Scientist: The target is methylated-DNA--[protein]-cysteine S-methyltransferase from Pseudomonadaceae.

Target sequence: MKTLPEHLRFTTGHCRFGGLLLAVSDDGVAAILLGDEDAAMVADLQQRFPSTTLKQDSKDLEQDMQALLAYVDHPLGRLQLQRPLAARGSEFQKRVWAELSRIPAGQTITYTELARRVGNPAAVRAVAGACAANPLAMVVPCHRVLRSDGGISGYRWGVDRKLRLIELERELAAGSGA

Starting binder sequence: MEIEEAVEKFEEWYKGVVDGLGEDIDLEELFDDKLLKRNFENFVEAEGLDLDDDDFEEFKKLVRERFGQ

Predicted starting complex, target first:
């Protein structure tokens, strides 16, 4: 069982979906969070890493924040972070997040189909739990997963953001090259 | 991990599950032994916890206390 890191460095920015927080450990990008206010996002980060010392370091993280902001505006493009992704999670969570990452921008699947892709069609609830536990907003695209009836449902960072992300990605995919 | 800590984590996990699926918290699901056992197993696997069947009886009691209030 891995212990929490002693330290995380973070910076905040602003994107079309609101506030954005990027946090890194010695292993790489540990969290990407959305929110309305910086203080609330920092509080969310601390809740996820209760024993970890958080230090704001906007200069060190400026290049990765700019790459992330560019990706947020153009998710059909490449994410060009300097640091690797290093989200903490169980082996099951990592399998779910890997399958999420295979869903192209502009497409969606259901929780039932995601469970099937992970290799356990009966695990719909466990898969939904792994989506809710996603520490890397947008980069691990849990927003691309819908209910079986095609309806939009919960998103860690708000149903309104989930809808807007899906709509943007569909518009870009439909008009790519326009 | 202590069972009380696991129950705290389960509450957050379960709320995330039902929210993601567009469901409401269903107390009958939590008070049916078979359904709660299935949720327990899914939770333990999804979170990578070192809990097993011997832990389930105390887990069940504490979960029902938390949601039954």
């Amino acid at each position: 069982m891995k212990t929490l890191p002693e330290h995380l460095r973070f910076t905040t920015g602003h994107c079309r979906f609101g506030g954005l927080l990027l946090a890194v450990s010695d292993d790489g990008v540990a969290a990407i969070l959305l929110g309305d206010e910086d203080a609330a996002m920092v509080a969310d980060l601390q809740q996820r890493f209760p024993s970890t010392t958080l230090k704001q370091d906007s200069k060190d993280l400026e290049q990765d924040m700019q790459a992330l902001l560019a990706y947020v505006d153009h998710p059909l493009g490449r994410l060009q972070l300097q640091r690797p992704l290093a989200a903490r999670g169980s082996e099951f969570q990592k399998r779910v997040w890997a399958e999420l990452s295979r869903i192209p921008a502009g497409q969606t699947i259901t929780y039932t189909e995601l469970a099937r892709r992970v290799g356990n069609p009966a695990a719909v609830r466990a898969v939904a739990g792994a989506c809710a536990a996603n520490p890397l907003a947008m980069v691990v695209p849990c927003h691309r997963v819908l209910r079986s009836d095609g309806g939009i449902s919960g998103y860690r960072w708000g149903v309104d953001r989930k809808l807007r992300l899906i709509e943007l990605e569909r518009e870009l995919a439909a008009g790519s090259g326009a | 991990m202590e069972i009380e800590e696991a129950v705290e984590k389960f509450e957050e996990w379960y709320k995330g599950v039902v929210d993601g699926l567009g469901e409401d918290i269903d107390l009958e699901e939590l008070f049916d032994d078979k359904l709660l056992k299935r949720n327990f197993e899914n939770f333990v696997e999804a979170e990578g916890l070192d809990l097993d069947d011997d832990d389930f009886e105390e887990f069940k009691k504490l979960v029902r206390e938390r949601f039954g209030q």

Colleague: Every complex here is a model, and every binding outcome is predicted from those models rather than measured.

Scientist: What does D19E/E47P do to the binder?

Colleague: It is strongly disfavored by the calculation. Binder D19, in helix 1, makes a backbone hydrogen bond with target G154, and E47, in helix 3, hydrogen-bonds to target Q93. The mutant cannot be placed reliably on the target. Proline lacks glutamate's polar side chain and may distort the helix, but the effects of the two substitutions can't be separated.

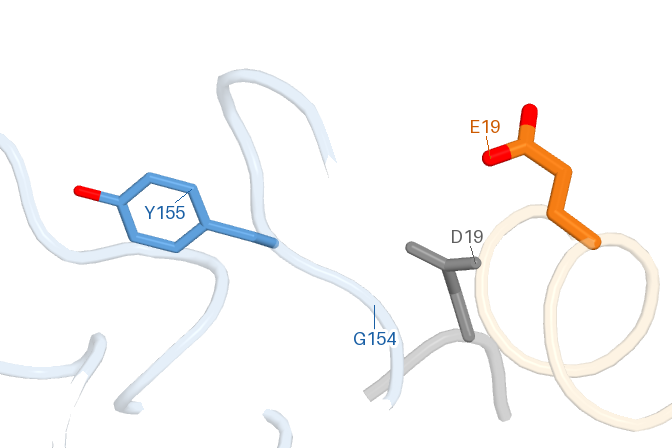
D19E overlaid on the baseline pose near target G154 and Y155, with the old side chain gray, the new one orange and target residues blue. Throughout, dashed lines are the polar contacts of just the one model drawn; only those that persist from model to model count as bonds in the text.

Scientist: What about E29Y, in helix 2?

Colleague: The calculation disfavors it. Binder E29 forms a salt bridge with target R125, and with tyrosine the binding mode becomes uncertain. A bulky, neutral ring may suit that spot less well than a flexible acid.

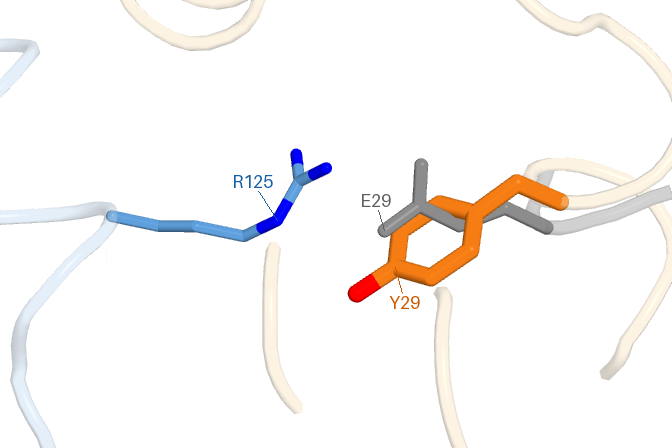
E29Y superimposed on the baseline pose beside target R125.

Scientist: And G48S, in the loop after helix 3?

Colleague: That is heavily disfavored. Binder G48 only grazes target S90, yet the mutant has no dependable placement. The contacts don't explain this, though the loop may need a backbone shape that glycine adopts more easily.

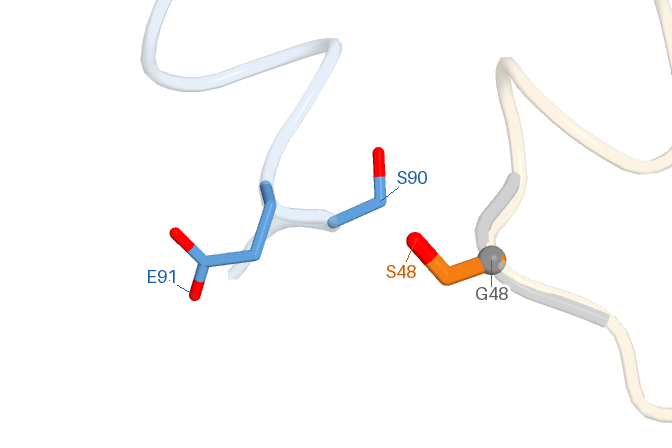
G48S laid over the baseline pose, with target S90 and E91.

Scientist: How does L21I, in helix 1, fare?

Colleague: It is favored and becomes the baseline. Isoleucine lies against the same target residues as leucine: Y111, V124, R125 and A128. The binder shifts, however. Its V18 and E29 now pack against target R125, and its D24 backbone hydrogen-bonds to that arginine. Meanwhile, binder V17 leaves R125, and the backbone bonds from binder D19 to target G154 and binder G20 to target Y111 disappear. Branching closer to the backbone may seat the helix better around R125.

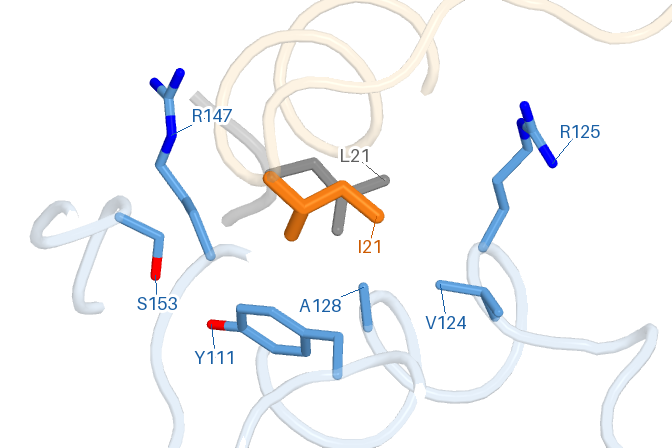
L21I among target Y111, V124, R125, A128, R147 and S153.

Scientist: With I21 in place, what does R38L do?

Colleague: The calculation favors it, so it is carried forward too. Binder R38, in helix 3, rests against target F92 but also sits near the positive charge of target R95. Leucine keeps the F92 contact and adds target A126, plausibly trading repulsion for nonpolar packing. Elsewhere, binder V17 reaches target G129, binder G20 gains a backbone hydrogen bond with target G154, and binder E45 moves from target A133 to G89.

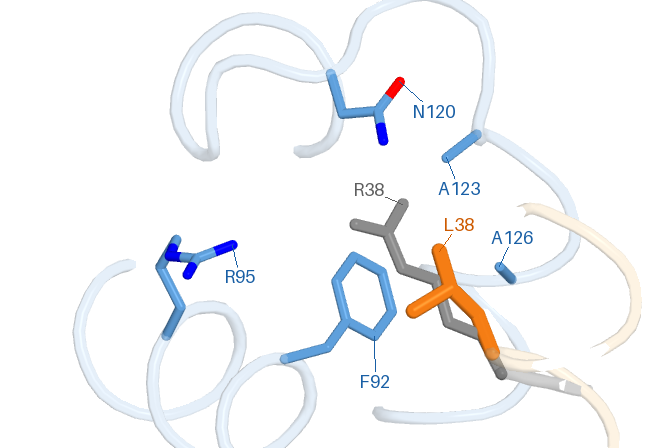
R38L with target F92, R95, N120, A123 and A126.

Scientist: What happens with V17W, in helix 1?

Colleague: It is strongly disfavored. The valine fits against target A128 and G129, whereas tryptophan yields no convincing complex. Such small target residues let a helix come close, probably leaving too little room for an indole ring.

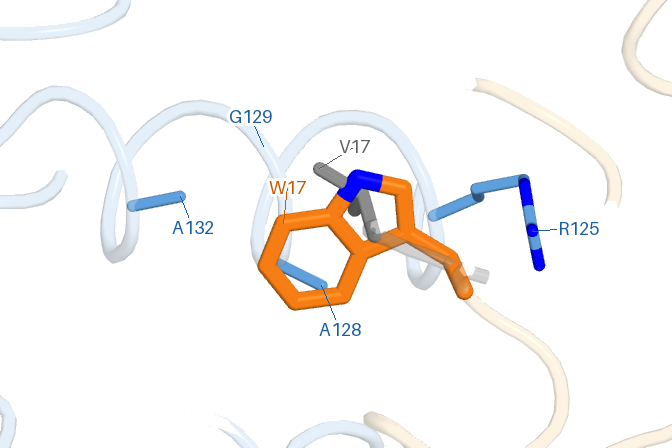
V17W near target R125, A128, G129 and A132.

Scientist: And the pair W13L/N42Q?

Colleague: The calculation disfavors it by a wide margin. Binder W13, in helix 1, touches target G129. Binder N42, in helix 3, hydrogen-bonds to target Q93 and the A126 backbone while lying against G129 and A130. The mutant's position on the target is unresolved. Glutamine's extra length could misalign those bonds, or leucine could leave a gap, and either might be responsible.

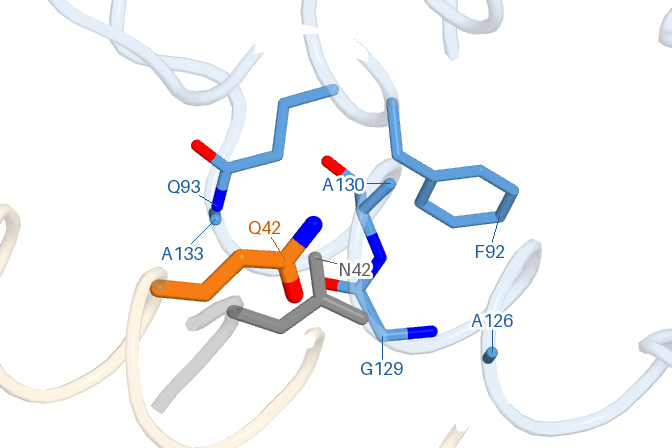
N42Q overlaid on the baseline pose, with target F92, Q93, A126, G129, A130 and A133.

Scientist: How about N39Y/A46W, both in helix 3?

Colleague: This mutant is also strongly disfavored. Binder N39 touches target A126, and tyrosine adds R125. Binder A46 sits against target A133, while tryptophan meets A132 and R156 instead. The bond from binder G20 to target G154 is lost, as is the contact of binder E45 with target G89. The added bulk may unseat the binder, though neither ring can be blamed individually.

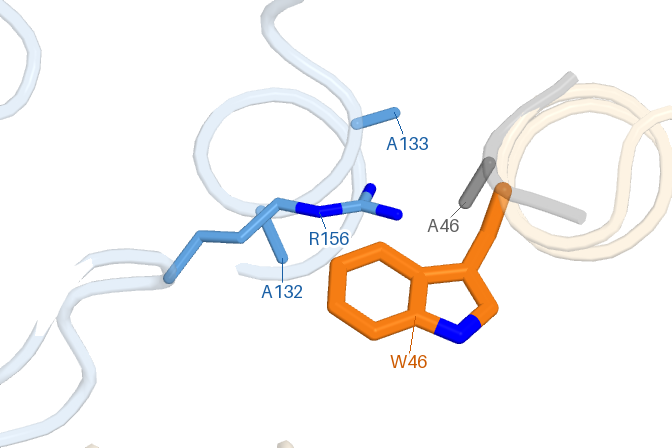
A46W beside target A132, A133 and R156.

Scientist: Back at position 21, what does I21W give?

Colleague: It comes out heavily disfavored. In the baseline, isoleucine contacts target Y111, R125 and A128. Tryptophan retains only Y111, and binder V44 loses touch with target M1. Taken with the leucine result, this suggests a site that selects for a compact, branched shape.

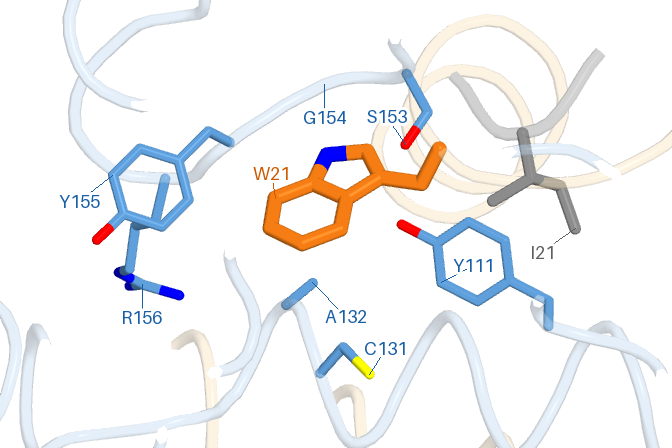
I21W with target Y111, C131, A132, S153, G154, Y155 and R156.

Scientist: What is the result for F40Y, in helix 3?

Colleague: The calculation is about neutral, and the baseline keeps F40. Neither ring has a lasting contact with the target, so the added hydroxyl presumably has little to act on there. Binder E45 loses its contact with target G89 at no evident cost.

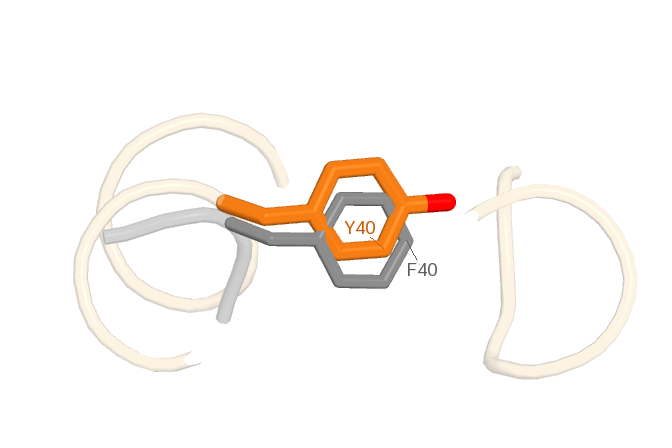
F40Y, with no target residue near enough to show.

Scientist: And E29L/N42V?

Colleague: That pair is disfavored. Binder L29 still leans on target R125 but cannot form the salt bridge. Binder V42 touches target F92 and G129, without asparagine's hydrogen bonds to Q93 and A126. Binder Y14 and V17 gain contact with R125, and binder G20 switches its backbone bond from target G154 to S153. Binder I21 and L38 lose target A128 and A126, respectively. The new packing apparently fails to replace what is lost, but each substitution's share is unknown.

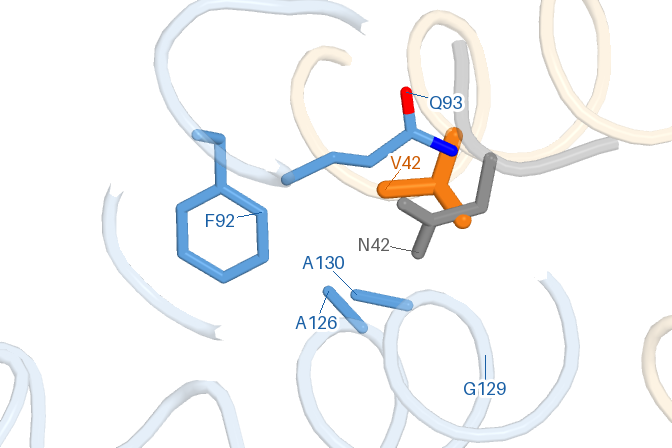
N42V among target F92, Q93, A126, G129 and A130.

Scientist: What comes of G20S, in helix 1?

Colleague: It is neither favored nor disfavored, so the baseline stands. Serine keeps glycine's hydrogen bond with target G154. That bond joins backbone to backbone, which may be why a small side chain makes little difference.

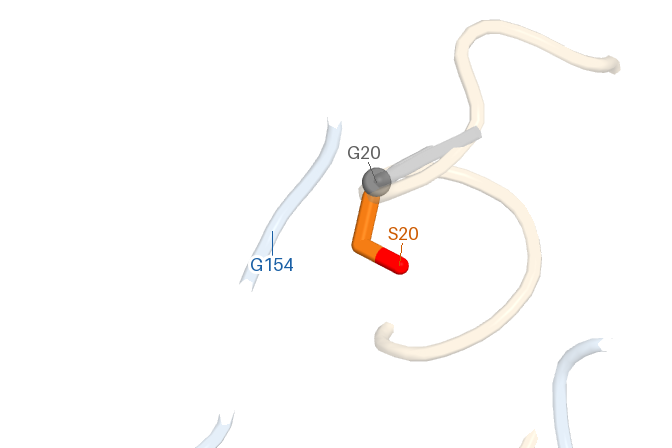
G20S next to target G154.

Scientist: How does D24W do, in the loop after helix 1?

Colleague: The calculation strongly disfavors it. The backbone bond from this position to target R125 survives, binder Y14 gains contact with R125, and binder E45 loses target G89. Those changes don't account for so large a drop. Aspartate may simply suit this loop better.

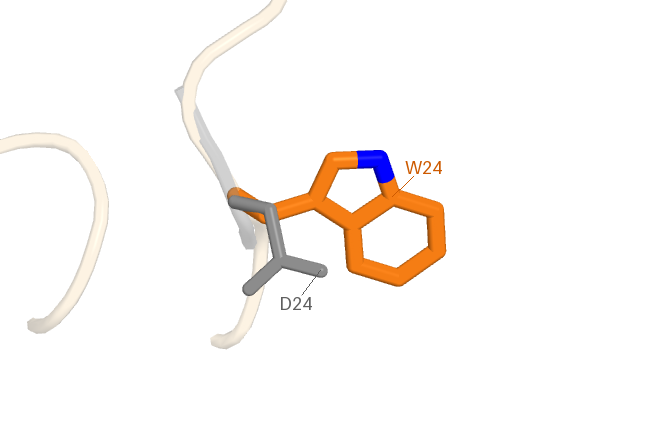
D24W, with no target residue within drawing range.

Scientist: What about W13N/E29D?

Colleague: It is sharply disfavored. In the baseline, binder W13 covers target G129, and binder E29 both lies along target R125 and pairs with its charge. No trustworthy arrangement emerges for the mutant. Asparagine removes a broad aromatic surface, and aspartate keeps the charge with less reach. Both mutants that replace W13 fare badly, but each carries another substitution.

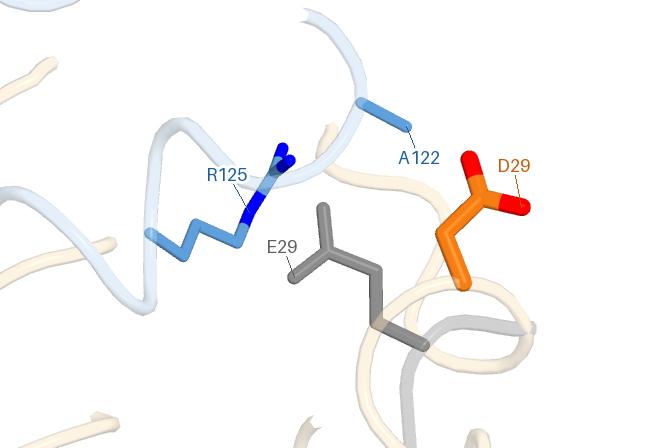
E29D superimposed on the baseline pose near target A122 and R125.

Scientist: And L51W, in the loop beyond helix 3?

Colleague: It is roughly level with the baseline and isn't kept. Leucine just brushes target M1, while tryptophan packs against it. However, binder G20 loses its bond to target G154, binder E29 its salt bridge to target R125, and binder A46 its contact with target A133. The gain and losses may cancel.

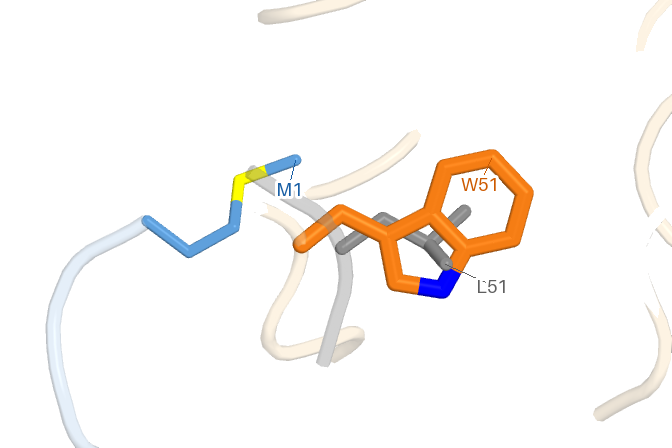
L51W beside target M1.

Scientist: What does G20M/N39H do?

Colleague: It is favored by the calculation and becomes the baseline. In helix 1, binder M20 exchanges glycine's backbone bond with target G154 for packing against A128, A132 and G154. In helix 3, binder H39 keeps the contact with target A126 and adds R125. Binder D26 also meets R125, while binder E29 loses its salt bridge. Flexible methionine may cover nonpolar surface that glycine and serine cannot reach, and histidine may offer the arginine a small, flat face. Neither substitution appears alone, so the credit belongs to the pair.

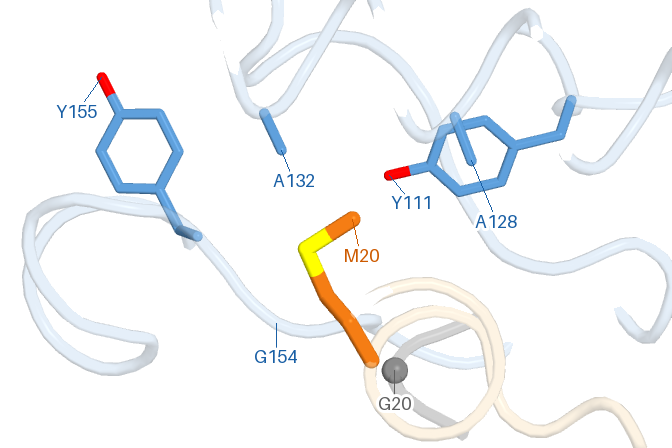
G20M with target Y111, A128, A132, G154 and Y155.

Scientist: Which design is best overall?

Colleague: The one carrying G20M/L21I/R38L/N39H. It is strongly favored over the start, and its interface is predicted with confidence.

Final binder sequence: MEIEEAVEKFEEWYKGVVDMIGEDIDLEELFDDKLLKLHFENFVEAEGLDLDDDDFEEFKKLVRERFGQ

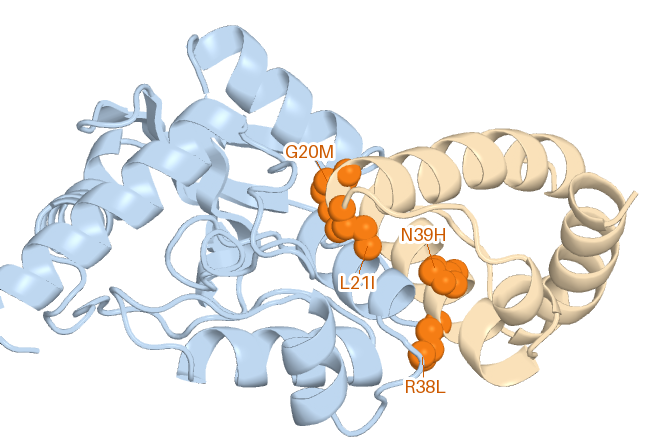
The whole final complex, with the target pale blue, the binder pale orange and side chains that differ from the start as orange spheres.

Scientist: So what does this target want from a binder?

Colleague: The predictions favor a close fit along the target helix running through R125 to A133, much of which is alanine and glycine. On binder helix 1, that means compact, branched V17 and I21, probably alongside aromatic W13. On helix 3, they favor nonpolar L38 over a positive charge near target F92 and R95. Flexible M20 and the small ring of H39 are favored together.

Binder N42 appears worth keeping for its hydrogen bonds to target Q93 and A126, as does small A46 against target A133, though that evidence comes from paired substitutions. Target R125 is surrounded by binder V18, I21, E23, D24, D26, E29 and H39, with E23 supplying the salt bridge and D24 a backbone hydrogen bond.

In the binder, the predictions argue against tryptophan at 17, 21 or 24, tyrosine at 29 and serine at 48, and less directly against tryptophan at 46 or proline at 47. They favor side chains shaped to the site over added bulk alone.